Designing a nanobody against a DUF3572 protein

The target is a DUF3572 domain-containing protein from Rhodospirillales: MTPESAETVALKALAFIAADSDELERLLARTGLTPETLRSQAGDPALLGGVLDFLLEQDDRLLAFCQDAGLAPEETTRARSRLPGGAGEMVLP

The starting binder is a nanobody, numbered sequentially along its chain: QVQLVESGGGLVQVGGSLRLSCVVSGSIDDILLMGWYRQAPGKRREMVADILGGGYTAYAGSVKGRFTISRDNAKKTSYLQMNNVKPEDTGVYYCRLISGKQYWGQGTQVTVSS

The predicted pose of the binder on its target:
Amino acid sequence: MTPESAETVALKALAFIAADSDELERLLARTGLTPETLRSQAGDPALLGGVLDFLLEQDDRLLAFCQDAGLAPEETTRARSRLPGGAGEMVLP
Amino acid sequence: QVQLVESGGGLVQVGGSLRLSCVVSGSIDDILLMGWYRQAPGKRREMVADILGGGYTAYAGSVKGRFTISRDNAKKTSYLQMNNVKPEDTGVYYCRLISGKQYWGQGTQVTVSS
């Protein structure tokens, strides 16, 4: 079985979060994203990295996603590391 | 295996109403966006309406105020209510879905007759 791409894992996470309106509102508030940005830029790797950061901030959130998606928690952590900002990337001025 | 099944298309008179449904069959992850596109003969496929999880909607300017999109997350179904239809609404309407990836339905024909 081929591992899913980091973008696919993160998009599944975004869909999982969006299925619960309270969690979606928390994501929007935490990240500053808007419904318009989600609609137009859901495939953007930087946006998807931020979604995984939100997910990884709380173990309950992470475990619920992994159970829903049929993924091991390490797959989510690995997906984060493959997206912008996940592997200690230096942000240049 | 995931399939999007559109229904509710057909013949409708100018000024009339029609309701389209799109049902997801098969096993799928949670759904970020459900939407509808349409394509008239000789034209490009265009967005009609979509709805995110949490209920955020968007509409093409040409249908705003006449069409309403909704979704039922438990049934994994989206609905497009088409009111006050016009001849330019004629076309094949495609259901679109974004989850772990993008999916499209086979399309359903809507024909507006005068």

Every structure and every effect on binding described here comes from computation rather than experiment.

Does Gly53Thr/Tyr56Phe strengthen the binder's hold on the target? No, predicted binding is far weaker than for the starting design, which remains the template, the best design so far. In the binder's CDR2 loop, Gly53 grazes target Ala18 and Leu24, while Tyr56 rests on Leu24, Leu28 and Pro35 and hydrogen-bonds to Glu25. The mutant has no reliable pose. Threonine may crowd the site, and phenylalanine lacks tyrosine's hydroxyl, but their effects cannot be separated.

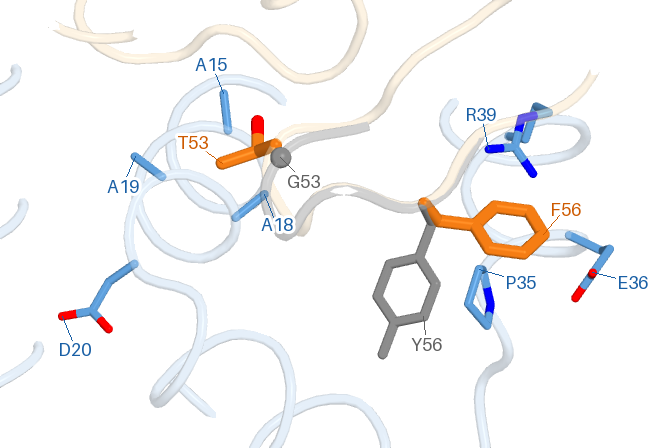
Gly53Thr/Tyr56Phe overlaid on the template's pose near target Ala18, Pro35 and Arg39, with old side chains gray, new ones orange and target residues blue. Dashes in these pictures mark polar contacts in a single prediction; only those that persist from model to model count as bonds in the text.

Before we order Asp29Ile/Asp30Thr/Gly100Arg, is it expected to hurt binding? Yes, badly, and the template stays. In CDR1, Asp29 forms a salt bridge with target Lys12, and Asp30 lies against Ala15 and Phe16, near the like-charged Asp68. Gly100 in CDR3 just reaches Lys12. No dependable pose emerges, perhaps because the mutant removes that lysine's partner and brings a positive charge toward it.

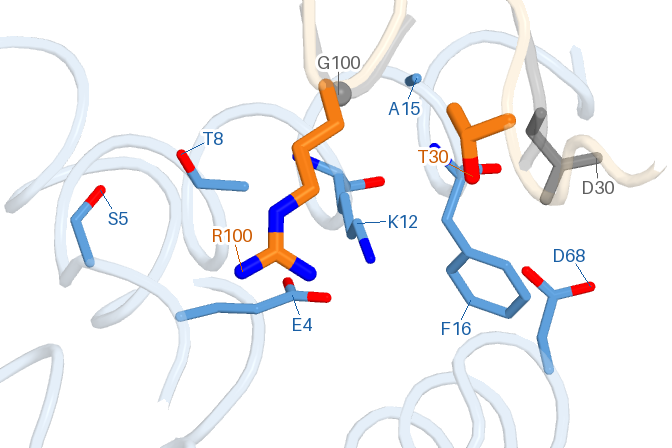
Asp30Thr and Gly100Arg overlaid on the template's pose near target Thr8, Lys12, Phe16 and Asp68.

How does Asp50Tyr/Leu52Ala/Tyr56Trp stack up against the template? It falls behind in predicted binding and is set aside. All three CDR2 residues originally contact target Arg39, Asp50 through a salt bridge, and Leu52 and Tyr56 also cover Pro35. The mutant cannot be placed with confidence. Losing the charge pair while reshaping the nonpolar surface beside it is a plausible cause.

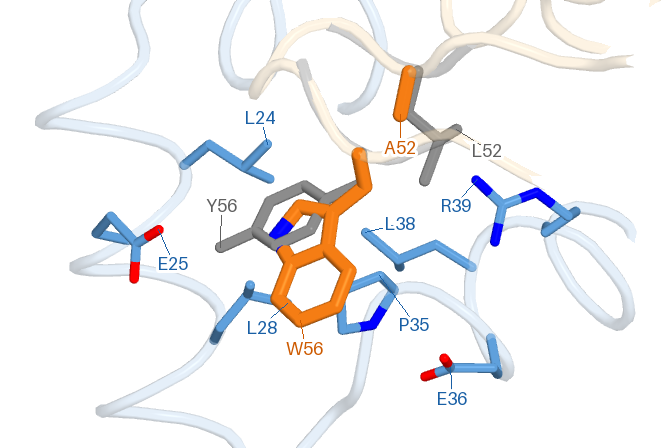
Leu52Ala and Tyr56Trp overlaid on the template's pose near target Leu24, Pro35 and Arg39.

After Leu33Phe/Gly100Asp, does the binder attach better than before? Yes, it is predicted to, and this mutant becomes the template. In CDR1, Phe33 keeps leucine's contact with target Arg39 and also reaches Leu38. Asp100 settles against Lys12, where its negative charge should be welcome. Binder Leu52 trades Arg39 for Leu24, and Tyr56 loses a backbone hydrogen bond to Arg39. Either replacement could account for the gain.

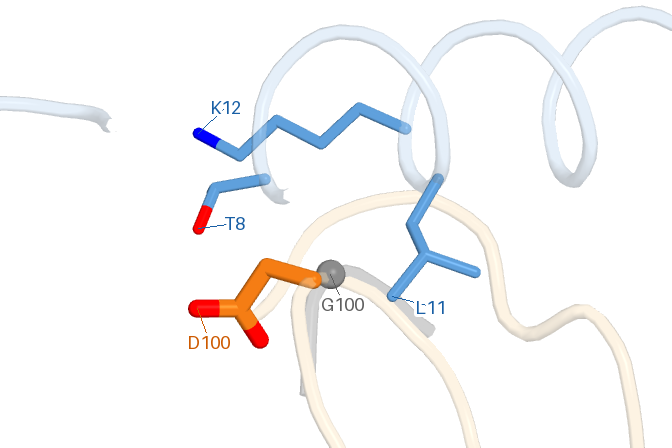
Gly100Asp beside target Thr8, Leu11 and Lys12.

What does Ile31Trp do to the interaction? It diminishes it in the prediction, so Ile31 stays. This CDR1 residue only brushes target Ala15, and tryptophan adds no more than a light touch on Ala18. Meanwhile, binder Leu32 comes off Ala15, and the backbone hydrogen bond between binder Gly54 and target Ala18 disappears. The large ring seems to disturb its neighbors without finding a pocket.

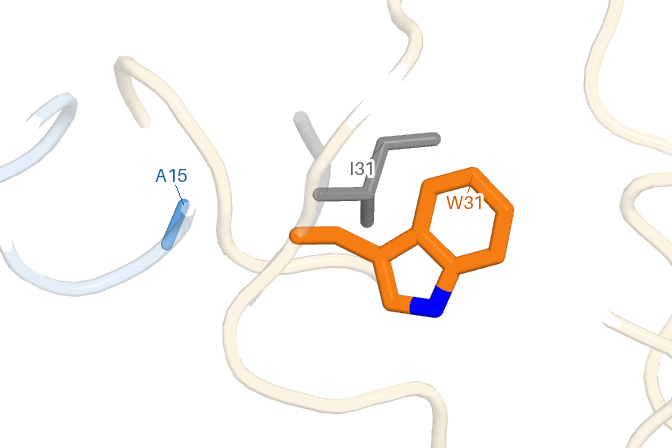
Ile31Trp beside target Ala15.

Does Gly54Gln tighten the binder's grip? Yes, modelled binding strengthens, and Gln54 joins the template. This CDR2 position gives up its backbone hydrogen bond to target Ala18 for glancing contacts with Ala18, Ala19 and Ser21. Binder Tyr56 regains its bond to Arg39, and Leu52 moves from Leu24 to Leu38, while Phe33 leaves Leu38 and Asp50 fits less closely against Arg39. These exchanges do not clearly explain the improvement.

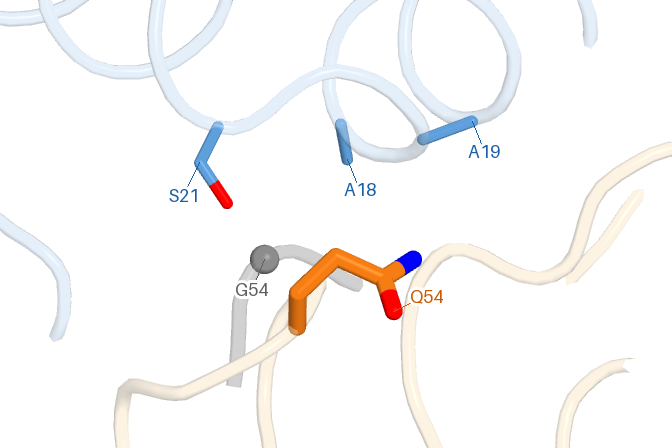
Gly54Gln beside target Ala18, Ala19 and Ser21.

Would Gln54Gly/Asp100Gly/Gln102Val harm binding? Yes, it is predicted to suffer greatly, and the template is unchanged. Gly54 recovers its bond to target Ala18, but Gly100 abandons Lys12 and merely skims Leu11. Position 102 in CDR3 makes no lasting contact either way. The mutant undoes an established gain at 54, and losing the aspartate beside Lys12 may add to the cost.

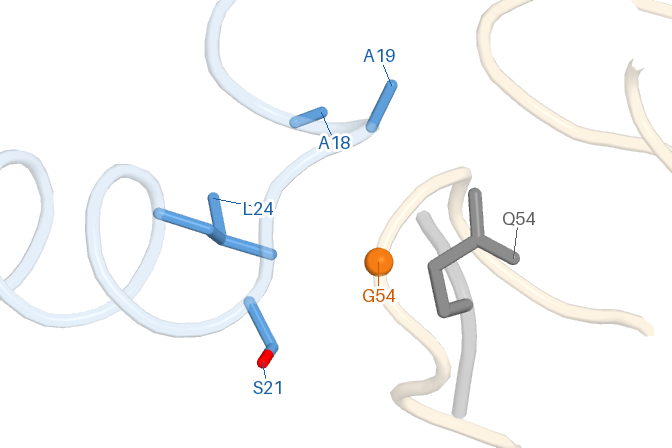
Gln54Gly near target Ala18, Ala19, Ser21 and Leu24.

Where does Asp30Ile/Leu32Met/Asp100Met stand against the template? Far behind in predicted binding, so it is dropped. The binder shifts on the target. Position 30 leaves Ala15, Phe16 and Ala19 for Thr8, Leu11 and Lys12. Met32 keeps Leu14 but loses Ala15, and Met100 sits on Leu11 instead of Lys12. Swapping aspartates for greasy side chains may remove what keeps these loops aligned.

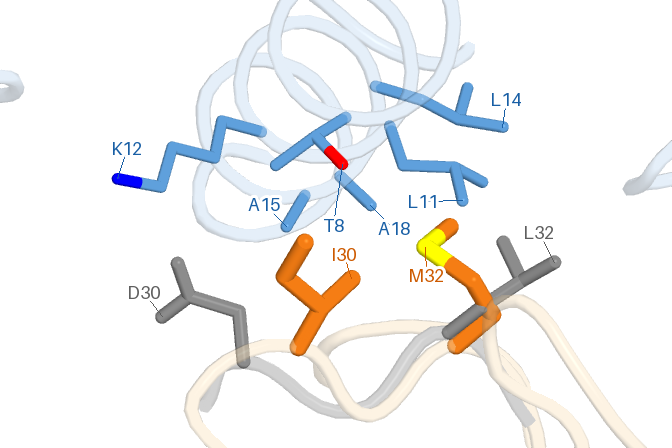
Asp30Ile and Leu32Met, with the old binder overlaid on the new pose, near target Leu11, Lys12, Leu14 and Ala15.

Could you say whether the binder attaches better after Phe33Asp? No, it is expected to attach far less well, and Phe33 is kept. The ring lies against target Arg39, so an acid might look like a natural partner, yet the mutant has no trustworthy pose. Binder Asp50 already pairs with that arginine, and position 33 probably needs to supply nonpolar bulk instead.

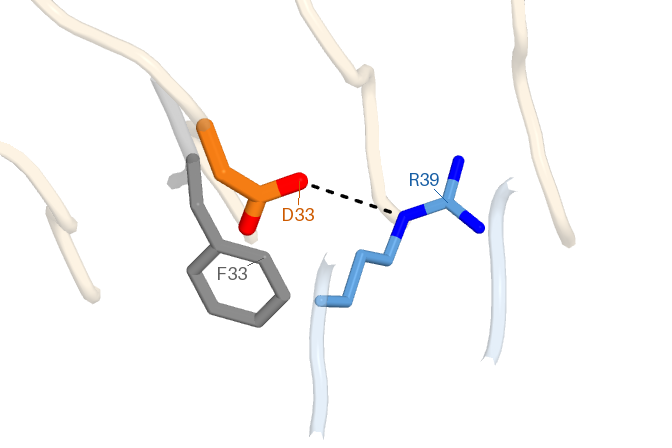
Phe33Asp beside target Arg39.

How does Phe33Ile/Tyr56Trp alter the interaction? The computed interaction is greatly diminished, and neither replacement is kept. Phe33 covers target Arg39, while Tyr56 spans Leu24, Leu28 and Pro35 and bonds to Glu25. The mutant's placement is uncertain. Both new side chains are hydrophobic, so shape or the missing hydroxyl may matter more than greasiness.

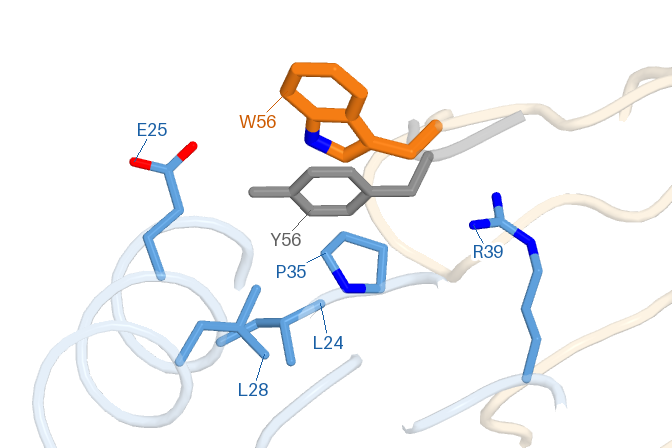
Tyr56Trp overlaid on the template's pose near target Leu24, Glu25, Leu28 and Pro35.

Does Asp30His/Met34Leu/Gln102Val strengthen the binder's hold? Yes, predicted binding improves, and all three enter the template. His30 keeps the contacts with target Ala15, Phe16 and Ala19, and turns an awkward approach between like charges into a hydrogen bond with Asp68. Binder Phe33, Asp50 and Leu52 regain packing on Leu38, Arg39 and Leu24 respectively, though Tyr56 leaves Leu28. Positions 34 and 102 have no persistent target contact, making histidine the likeliest contributor, although it is not tested alone.

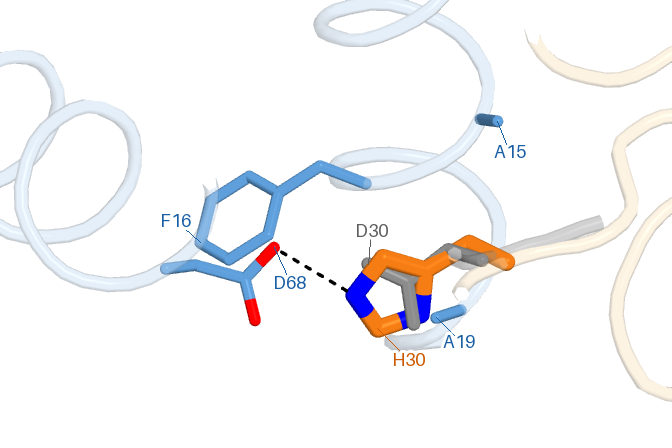
Asp30His among target Ala15, Phe16, Ala19 and Asp68.

Before Phe33Trp/Leu52Trp goes on the order sheet, does it hurt binding? Yes, severely in the prediction, so the template stands. Phe33 meets target Leu38 and Arg39, and Leu52 nestles among Leu24, Pro35 and Leu38. With tryptophan at both positions, no convincing pose is found. The rings may overfill the space they share around Leu38.

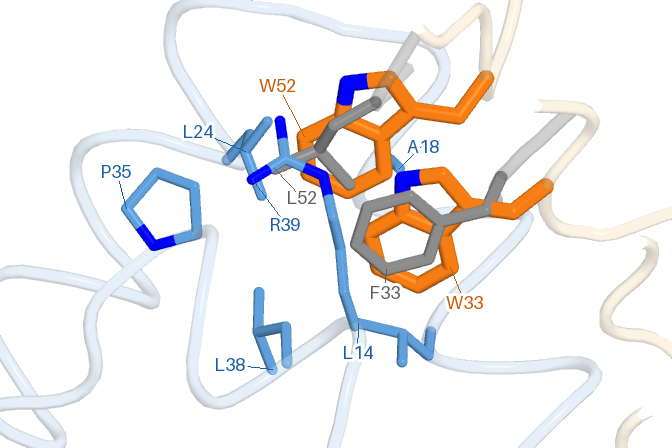
Phe33Trp and Leu52Trp near target Leu24, Pro35, Leu38 and Arg39.

How does Gly53Ser/Ile98Leu compare with the template? It trails in predicted binding and is not adopted. Where glycine grazes target Ala18, serine presses against it and hydrogen-bonds to its backbone. In CDR3, Leu98 keeps a faint contact with target Ala42 but loses that with Leu11. Binder Gln54 gains Ser21, while Leu52 loses Leu38. The new bond apparently fails to repay the lost nonpolar contacts.

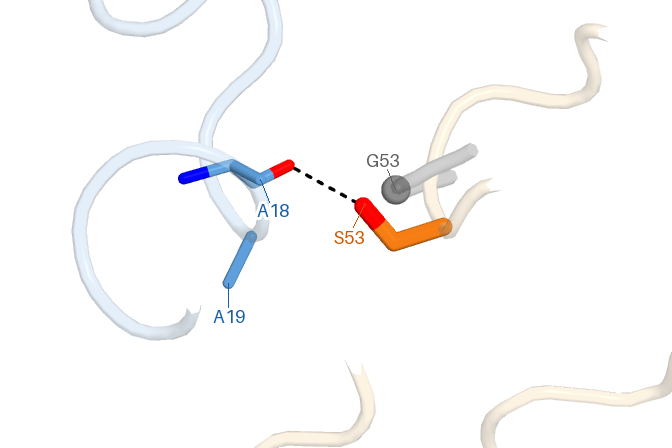
Gly53Ser beside target Ala18 and Ala19.

With His30Asp/Leu32Trp, does the binder attach better? No, its modelled attachment is far poorer, and the template is retained. His30 bonds to target Asp68, and Leu32 lies on Leu14 and Ala15. The mutant yields no reliable pose. Aspartate presumably restores the repulsion, while tryptophan may be too large to lie against this helix.

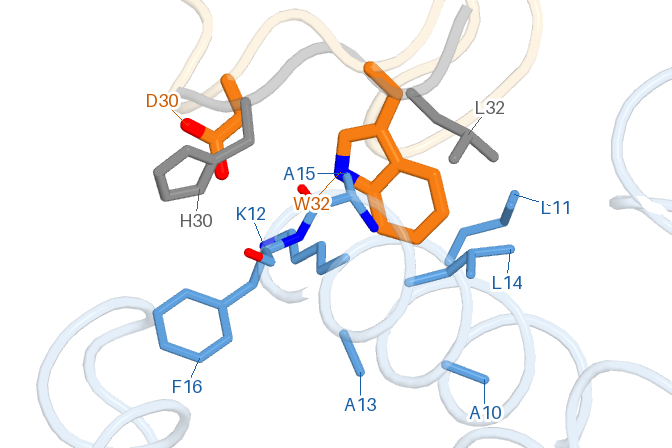
His30Asp and Leu32Trp overlaid on the template's pose near target Leu14, Ala15 and Phe16.

What effect does Asp50Tyr have on the interaction? It is predicted to weaken it sharply, so Asp50 stays. The aspartate packs against target Arg39 and forms a salt bridge with it, whereas the mutant has no credible pose. Aromatic rings can stack on arginine, but this single replacement suggests that the site needs a compact negative charge.

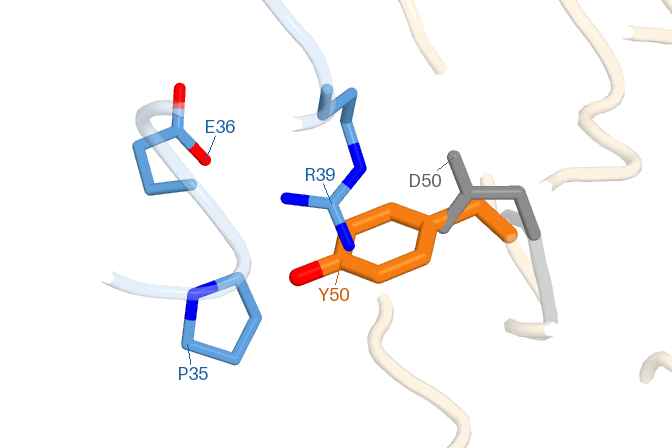
Asp50Tyr overlaid on the template's pose near target Pro35, Glu36 and Arg39.

Does Gly53Tyr help the binder hold on? No, computed binding is far weaker, and glycine remains. Tyrosine exchanges a light touch on target Ala18 for packing on Ala19, and binder Gln54 gains contacts with Ala18, Ser21 and Leu24. However, His30 loses Ala19, Leu52 loses Leu38, and the salt bridge from Asp50 to Arg39 breaks. A side chain here seems to displace more valuable contacts.

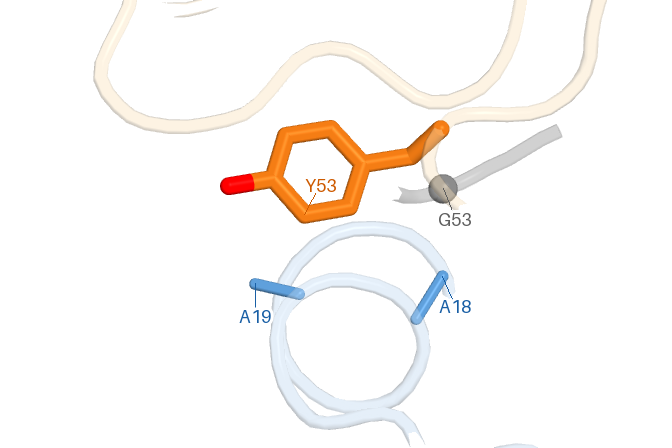
Gly53Tyr beside target Ala18 and Ala19.

Would ordering His30Asp/Phe33Leu/Ser99Asp cost us binding? Yes, a great deal by prediction, and the template holds. The replacements remove the histidine bonded to target Asp68 and the ring on Leu38 and Arg39, and add an acid in CDR3 where serine skims Leu11 and Lys12. The resulting pose is unresolved. Asp30 and Leu33 are tolerated in the starting design, so reverting them may not be the whole explanation.

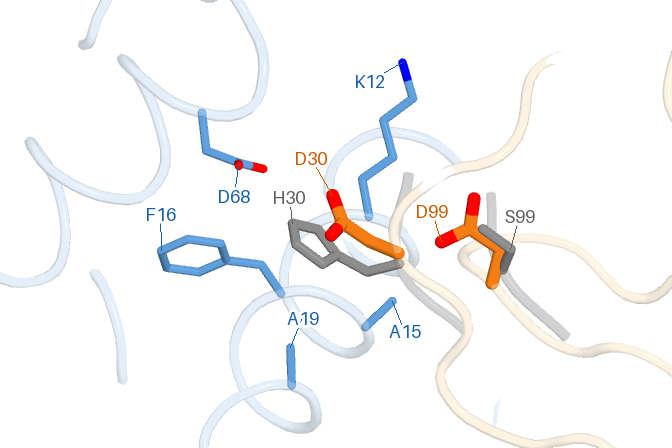
His30Asp and Ser99Asp overlaid on the template's pose near target Lys12, Phe16 and Asp68.

The best design carries Asp30His/Leu33Phe/Met34Leu/Gly54Gln/Gly100Asp/Gln102Val and is predicted, with a confidently modelled interface, to bind far better than the start: QVQLVESGGGLVQVGGSLRLSCVVSGSIDHILFLGWYRQAPGKRREMVADILGQGYTAYAGSVKGRFTISRDNAKKTSYLQMNNVKPEDTGVYYCRLISDKVYWGQGTQVTVSS

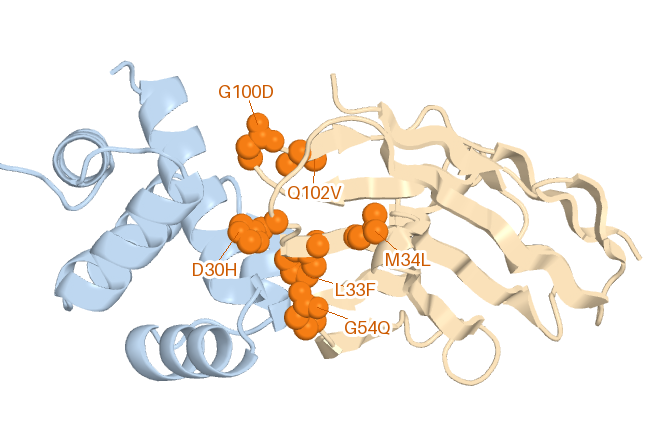
The final complex, with the target pale blue, the binder pale orange and side chains that differ from the start as orange spheres.

So what does this target want? Around its Arg39, the predictions favor an aspartate at binder position 50 and a phenylalanine at 33, with framework Met47 alongside. Binder Leu52 and Tyr56 cover the nonpolar patch of target Leu24, Pro35 and Leu38, and binder Leu32 covers Leu14 and Ala15, though none of these is varied alone. The favored design also offers target Asp68 a hydrogen-bonding histidine at 30 and Lys12 an aspartate at 100. Glutamine is preferred to glycine at 54. Binder Asp29 ends up near the like-charged Asp68, so its value is uncertain.

The predictions argue against tyrosine at 50, aspartate at 33, tryptophan at 31 and, most clearly for tyrosine, any of the side chains tried in place of Gly53. Every mutant that introduces tryptophan falls behind. They favor matched charges and well-fitted nonpolar side chains over sheer bulk.